# Shaping a minibinder against SepF

The starting design is an 88-residue minibinder that lays a strand alongside a strand of its target, the cell division protein SepF from a Thermoplasmatales archaeon. All structures and binding effects here come from computation, not experiment.

Target sequence: MINMFGRQKKGYIDLEETGVEKKEEAKMYVRIAEVHKYEDLKELIKHVYEGNMLVMDISPVSADSIEVERIINEMKRVASDVNGDIVGIDRNRFMITPAGVKVDRRKLKTY

Starting binder: SLEEELEAAKQPLAKAVRKLVKKLGLPKDVVIEISVRDKNGETWTATPSAEEEPDEEDDEETFAELLEEFAEALDDVSAVFRRIIANQ

In silico complex, binder last:
């Protein structure tokens, strides 16, 4: 079913698999997504390792403090792994910066 | 219409993200994708189509102020997006 001219893992992004490693669009994506359960992180983590910025909204799971703790600890680990950072936007939303980006805490307002 | 509201809300969000990206010193060729996962497990994606604008005055804002602007813009987009999904 997949076209052997290649970029066909899913119907909407298979063009990226043309065999050109330098896609030339040295683009960074900012992905914004809800987290409903810990297992949702599997897809989101891929974006961070690919060099993208991620904003996650944990409101859907916020009443489950054990699940929230698991989610936050995992994303702290991912941010550390890529030498990025994790910043709270508010109580339920977090921004994870990609490799090589650290947030200067002195520029943040104290809340 | 909800689609018109969504398109209008996307522009401030795109601008807020570009300000954050610039403040962080990141590449300016940022692509924004908004993903919302409904309770059936389906992911809905929206991509702002806003053009990049010269915003020289943005250098006056602190990172914290940019995060507040971003959060407000994201709230607006998310609210419209959820209404669209609820009507599906």
């Amino acid at each position: 079913m997949i076209n052997m001219f290649g970029r066909q893992k899913k119907g909407y992004i298979d063009l990226e698999e043309t065999g050109v490693e330098k896609k030339e669009e040295a683009k960074m994506y900012v992905r914004i997504a809800e987290v409903h359960k810990y297992e949702d992180l599997k897809e989101l983590i891929k974006h961070v390792y690919e060099g993208n910025m991620l904003v996650m909204d944990i409101s859907p799971v916020s009443a489950d403090s054990i699940e929230v703790e698991r989610i936050i600890n995992e994303m702290k680990r991912v941010a550390s792994d890529v030498n990025g950072d994790i910043v709270g936007i508010d109580r339920n939303r977090f921004m994870i910066t990609p490799a090589g980006v650290k947030v200067d805490r002195r520029k943040l307002k104290t809340y | 219409s909800l689609e018109e509201e969504l398109e209008a809300a996307k522009q401030p969000l795109a601008k807020a993200v570009r300000k954050l990206v610039k403040k962080l010193g990141l590449p300016k060729d940022v692509v924004i994708e908004i993903s919302v996962r409904d309770k059936n497990g389906e992911t809905w994606t929206a991509t702002p189509s806003a053009e990049e604008e010269p915003d020289e005055e943005d250098d006056e804002e602190t990172f914290a102020e940019l995060l507040e602007e971003f959060a407000e813009a994201l709230d607006d987009v998310s609210a419209v997006f959820r209404r669209i999904i609820a009507n599906q």

The binder's Val31, Glu33 and Ser35 hydrogen-bond to the target backbone at Met28, Val30 and Ile32. Its first helix and following loop cover target Met28, Val30 and Val101, while its second helix rests Phe63, Leu67, Phe70 and Leu74 on a largely hydrophobic surface. Each mutant carries swaps in the binder and is compared with the template, the best design so far.

## L13K/L67I

Problem: Is L13K/L67I predicted to be a stronger binder?

Solution: No, far weaker, and it cannot be placed reliably on the target. In the template's helices, Leu13 grazes target Ile32 and Leu67 rests on target Met95. A charge near a hydrophobic surface or a β-branched residue in a helix could be responsible.

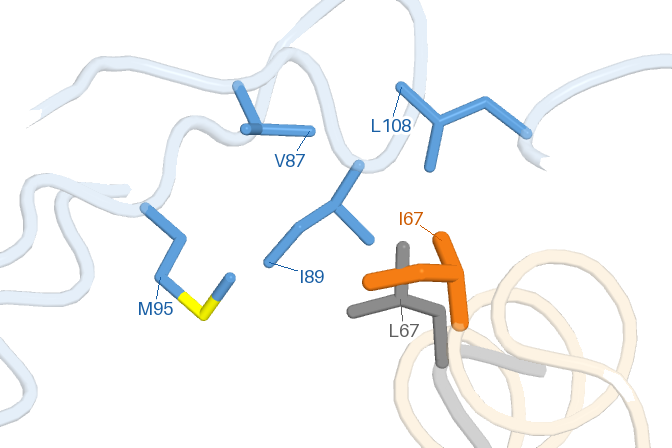
L67I near target Ile89 and Met95, with the old side chain gray, the new one orange and target residues blue. Dashes in these pictures mark polar contacts in a single prediction; the discussion ignores those that don't recur across predictions.

## V21L/D29N/V31I

Problem: Is any binding penalty expected from V21L/D29N/V31I?

Solution: None; it is a bonus. Leu21, in the first helix, keeps target Met28 and also reaches Met53. Loop residue Asn29 gains a backbone hydrogen bond to target Lys27, while Ile31 preserves the strand pairing. Fuller packing and the added bond may both help. This becomes the template.

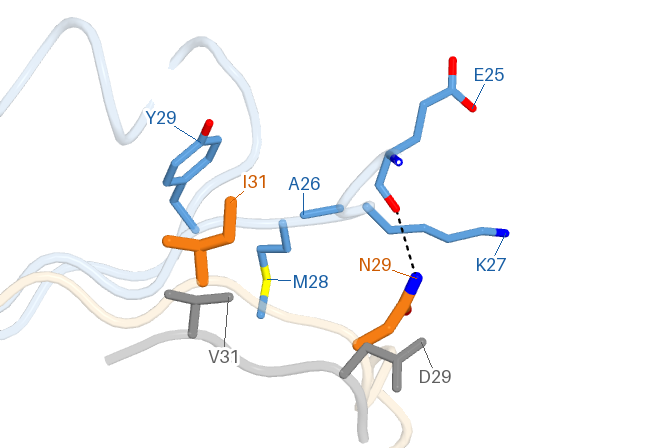
V31I and D29N beside target Lys27, Met28 and Tyr29.

## N29H/R37W

Problem: How would you describe the predicted impact of N29H/R37W?

Solution: Strongly negative. His29 loses the backbone bond to target Lys27, and Trp37 cannot make arginine's salt bridge to target Asp40. The binder shifts and loses part of its original strand pairing, a likely source of the damage.

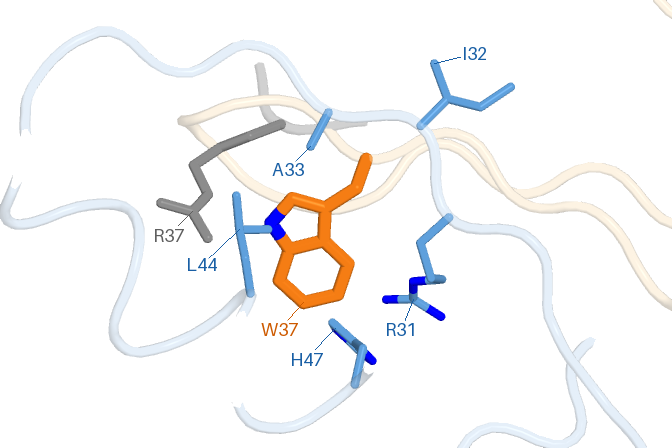
R37W near target Ile32 and Ala33, with the old binder laid onto the new pose.

## F63Q/R82Q

Problem: Is F63Q/R82Q predicted to be deleterious to binding?

Solution: Yes, severely. In the second helix, Phe63 touches target Met95, Val103 and Leu108, whereas polar Gln63 keeps only Val103. Gln82 reduces a salt bridge with target Glu34 to a hydrogen bond. Either loss could matter.

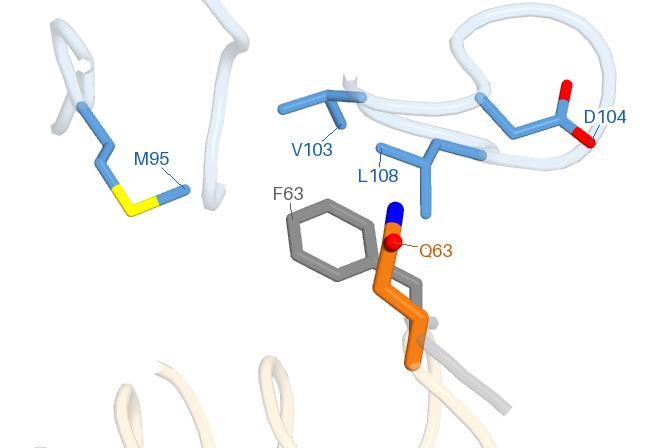
F63Q among target Met95, Val103 and Leu108.

## V30A/S49D

Problem: If V30A/S49D were the only difference from the template, would modelled binding remain the same?

Solution: No, it would increase. The smaller Ala30 lets go of target Val30 but keeps Met28, which binder Pro27 now meets too. Position 49 has no lasting target contact before or after. The loop may settle better, though the contacts leave the cause open. Both swaps enter the template.

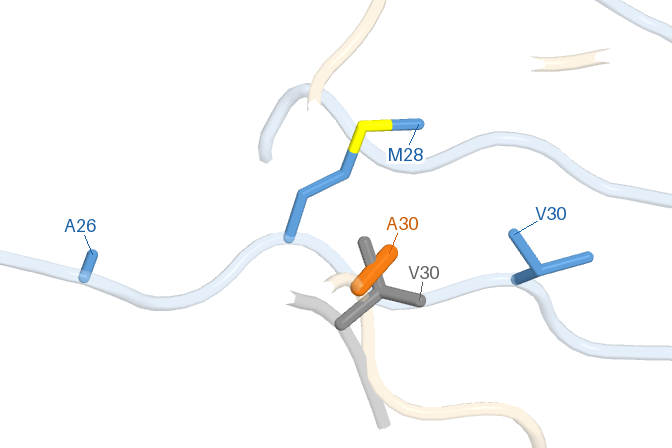
V30A near target Met28 and Val30.

## V36I/F63I/D75E

Problem: Is V36I/F63I/D75E expected to bind more strongly?

Solution: No, about as well, so the template stays. On the strand, Ile36 leans more firmly on target Glu34, and Glu75 preserves the salt bridge to target Arg93. Ile63 only brushes target Val103 and Leu108. Gains and losses may cancel.

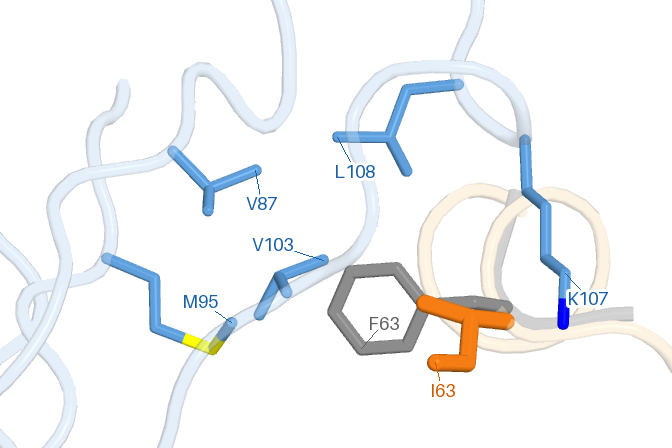
F63I near target Met95, Val103 and Leu108.

## N29Q/E33D/F70M

Problem: Does N29Q/E33D/F70M carry a predicted penalty?

Solution: Yes, a large one. Gln29 loses a light touch on target Lys27, and the shorter Asp33 keeps its backbone bonds but leaves target Tyr29. Where Phe70 spans target Ile32, Val55 and Ile89, Met70 holds only Ile89. Thinner packing is a plausible cause.

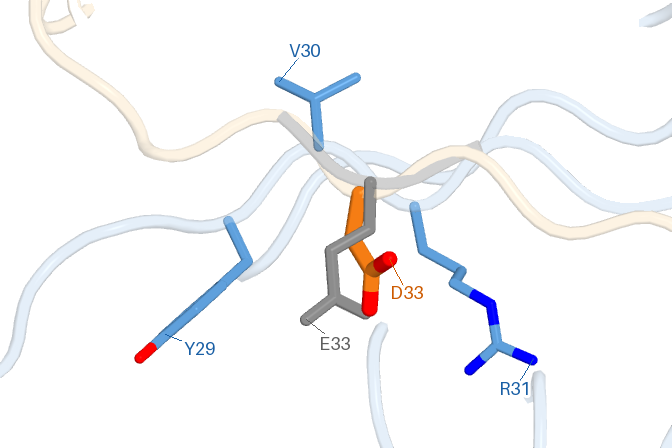
E33D beside target Tyr29, Val30 and Arg31.

## A30H/F70R/D75E

Problem: What impact is A30H/F70R/D75E expected to have?

Solution: A strongly negative one, with no dependable placement of the binder. Arg70 would put a charge against hydrophobic target Ile32, Val55 and Ile89, and His30 might crowd the loop at target Met28. Glu75, already seen in a neutral mutant, is a less likely culprit.

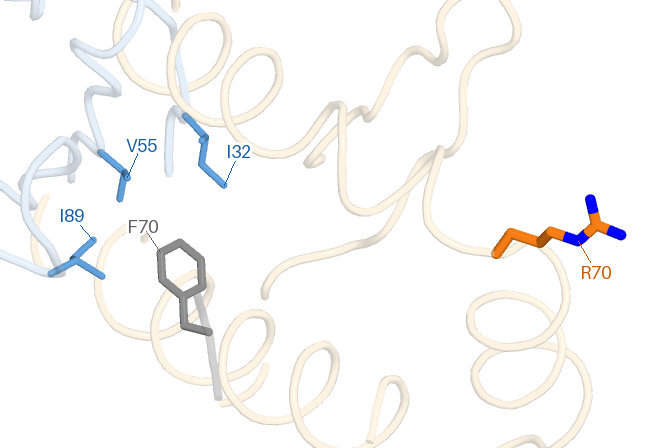
F70R near target Ile32, Val55 and Ile89, with the mutant laid onto the template's pose.

## E33I/R37K/F70M

Problem: Is E33I/R37K/F70M deleterious to computed binding?

Solution: Yes. Ile33 keeps the strand pairing and lies against target Tyr29 and Arg31, while Lys37 reproduces arginine's contacts. Met70 again misses target Ile32, which suggests, without proving, that the ring at 70 matters.

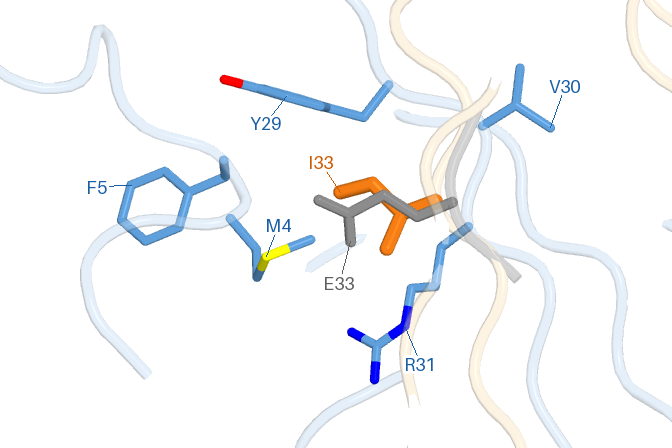
E33I beside target Tyr29 and Arg31.

## I34L/V36L

Problem: With only I34L/V36L changed, would predicted binding stay the same?

Solution: No, it would rise. Leu34 retains isoleucine's contact with target Ile32, and Leu36 nestles against target Glu34, which valine only grazes. Leucine's reach may fill this stretch of the strand interface better. The mutant becomes the template.

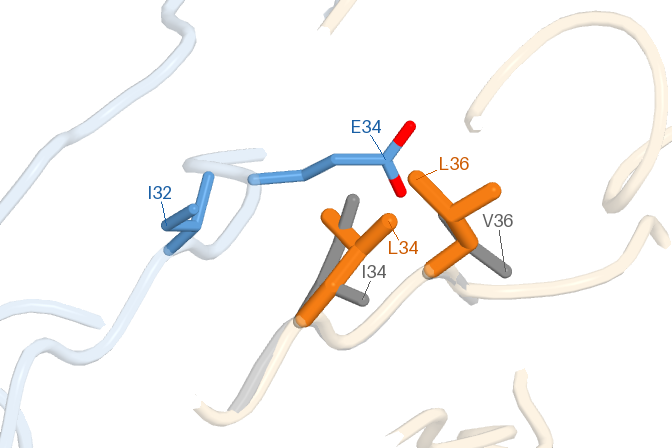
I34L and V36L against target Ile32 and Glu34.

## I32W/S35Y

Problem: Is I32W/S35Y a stronger binder in the prediction?

Solution: No, it is about equal, and the template stays. Trp32, like isoleucine, only skims the target. Tyr35 keeps the backbone bond to target Ile32, hydrogen-bonds to target Arg31 and covers Ala33, but binder Val17 loses target Val30. The strand seems to accept this bulk without profiting.

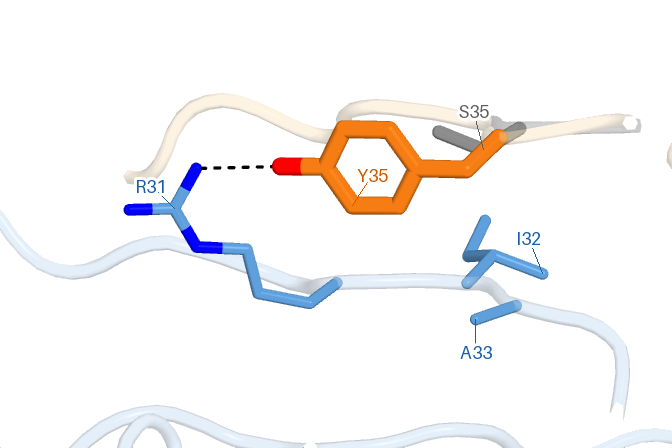
S35Y beside target Arg31, Ile32 and Ala33.

## A71R/L74F

Problem: Is there a modelled penalty from A71R/L74F?

Solution: Yes. In the second helix, Arg71 reaches target Asp90 and Tyr111, which alanine does not, and Phe74 adds target Asp57. However, Arg71 brings positive charge close to target Arg93, and binder Glu33 loses its salt bridge to target Arg31. These costs may outweigh the new contacts.

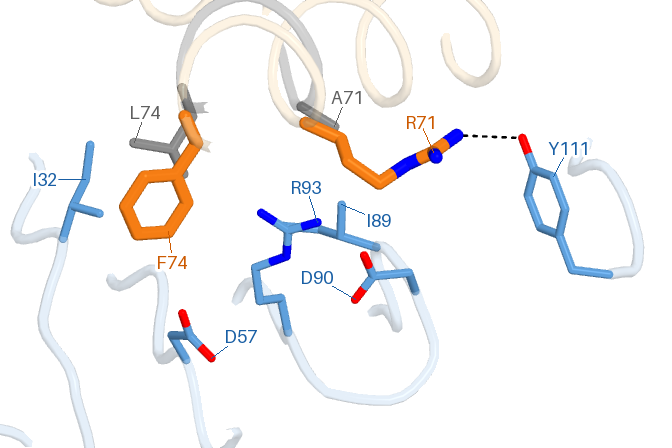
A71R and L74F near target Asp57, Asp90, Arg93 and Tyr111.

## L34F/R37F

Problem: How would you describe the computed impact of L34F/R37F?

Solution: Strongly negative. Phe34 still meets target Ile32, and Phe37 keeps the backbone bond to target Glu34 and the contact with His36. The salt bridge to target Asp40 disappears, a likely cost, though crowding at 34 is also possible.

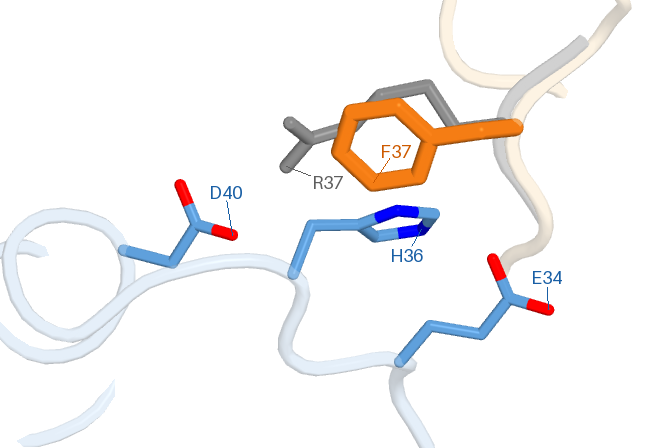
R37F near target Glu34, His36 and Asp40.

## S35P/D49E/F63M

Problem: Is S35P/D49E/F63M expected to harm binding?

Solution: Yes, greatly. Proline has no amide hydrogen, and the backbone bond from position 35 to target Ile32 vanishes. The binder shifts, with Leu36 and Arg37 leaving target Glu34. Met63 trades target Met95 and Val103 for Leu108, while Glu49 remains out of contact. Broken strand pairing is the leading suspect.

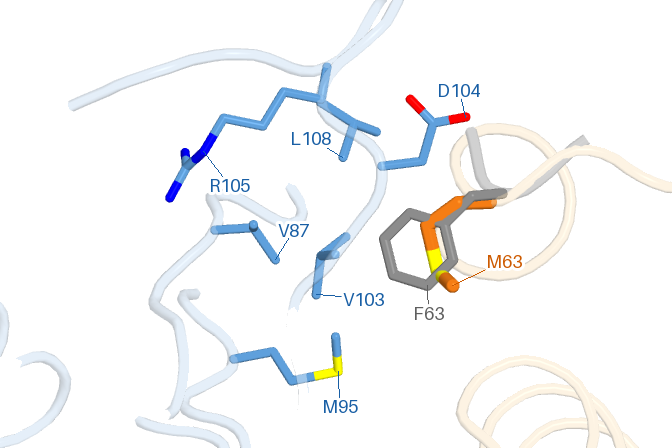
F63M near target Met95, Val103 and Leu108.

## L34F/R37Y

Problem: Would L34F/R37Y leave predicted binding unchanged?

Solution: No, it would fall sharply. Phe34 keeps target Ile32. Tyr37 lies against target Glu34 and His36, but loses both the backbone bond and the Asp40 salt bridge. A hydroxyl seems a poor substitute for charge, although Phe34 again shares suspicion.

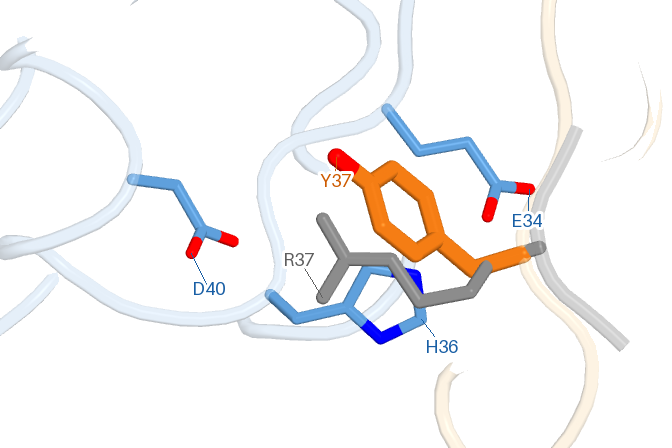
R37Y near target Glu34, His36 and Asp40.

## Q11K/E51P

Problem: Is Q11K/E51P predicted to bind more tightly?

Solution: No, about the same, and the template is kept. Neither helix position 11 nor loop position 51 engages the target consistently, before or after, which probably explains the indifference.

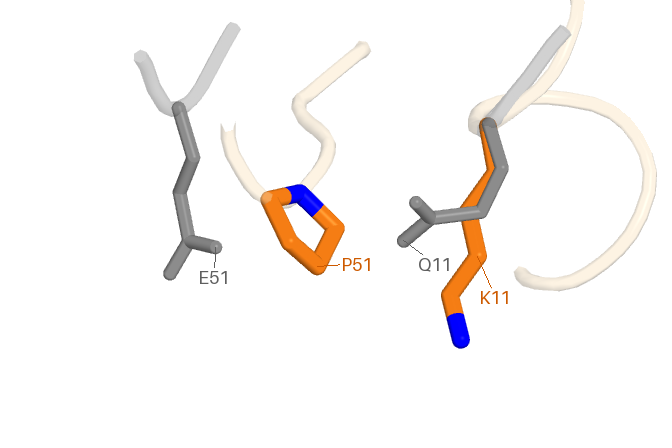
Q11K and E51P, with no target residue close enough to draw.

## L36R/R37N

Problem: Is any penalty expected from L36R/R37N?

Solution: Yes, a heavy one. Arg36 keeps leucine's contact with target Glu34 and adds a salt bridge to it. Asn37 hydrogen-bonds to target His36 but loses Glu34 and Asp40. Moving the positive charge one position along apparently does not replace Arg37.

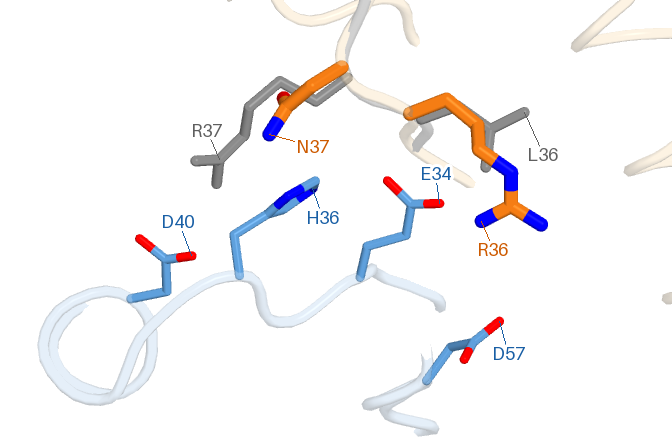
L36R and R37N near target Glu34, His36 and Asp40.

## L26V/I31L/L67A

Problem: What is the predicted impact of L26V/I31L/L67A?

Solution: Strongly negative. In the loop, the shorter Val26 loses target Pro98. Leu31 keeps its backbone bonds but leaves target Lys27, and Ala67 cannot reach target Met95. Packing thins in several places, so no single swap can be blamed.

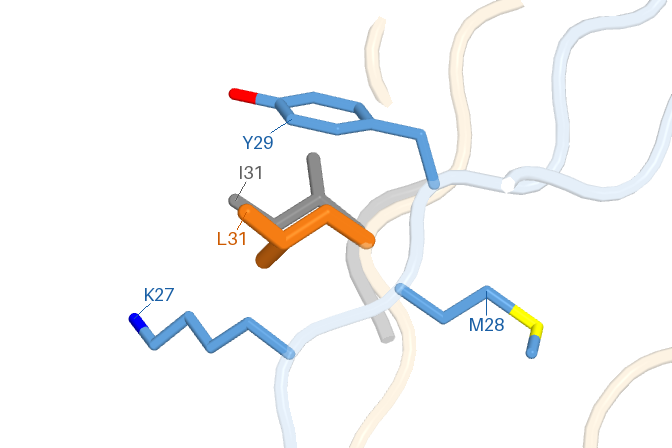
I31L beside target Lys27, Met28 and Tyr29.

## The overall best design

The best design carries V21L/D29N/V30A/V31I/I34L/V36L/S49D. It is predicted to bind far better than the start, with a confidently modelled interface.

Final binder: SLEEELEAAKQPLAKAVRKLLKKLGLPKNAIIELSLRDKNGETWTATPDAEEEPDEEDDEETFAELLEEFAEALDDVSAVFRRIIANQ

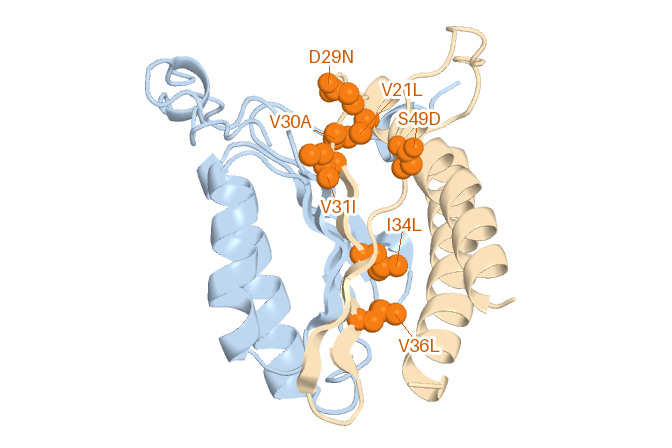
The final complex, with the target pale blue, the binder pale orange and side chains that differ from the start as orange spheres.

## What SepF wants from a binder

The predictions favor an unbroken strand, with binder positions 31, 33 and 35 bonded to the target backbone, and leucines at 34 and 36 against target Ile32 and Glu34. They favor arginine at 37, facing target Asp40: every mutant replacing it fares worse, least so the one with lysine. Binder Glu33, Asp75 and Arg82 supply further salt bridges to target Arg31, Arg93 and Glu34.

Around the strand, they favor hydrophobic cover: binder Leu21, Leu26 and a small Ala30 around target Met28, Phe70 over target Ile32, Val55 and Ile89, and Leu67 with a nonpolar residue at 63 near target Met95.

They disfavor proline at binder position 35, polar or charged residues on the hydrophobic patch, shortened packing side chains and positive charge beside target Arg93. Because the swaps come in groups, these preferences for individual positions remain inferences.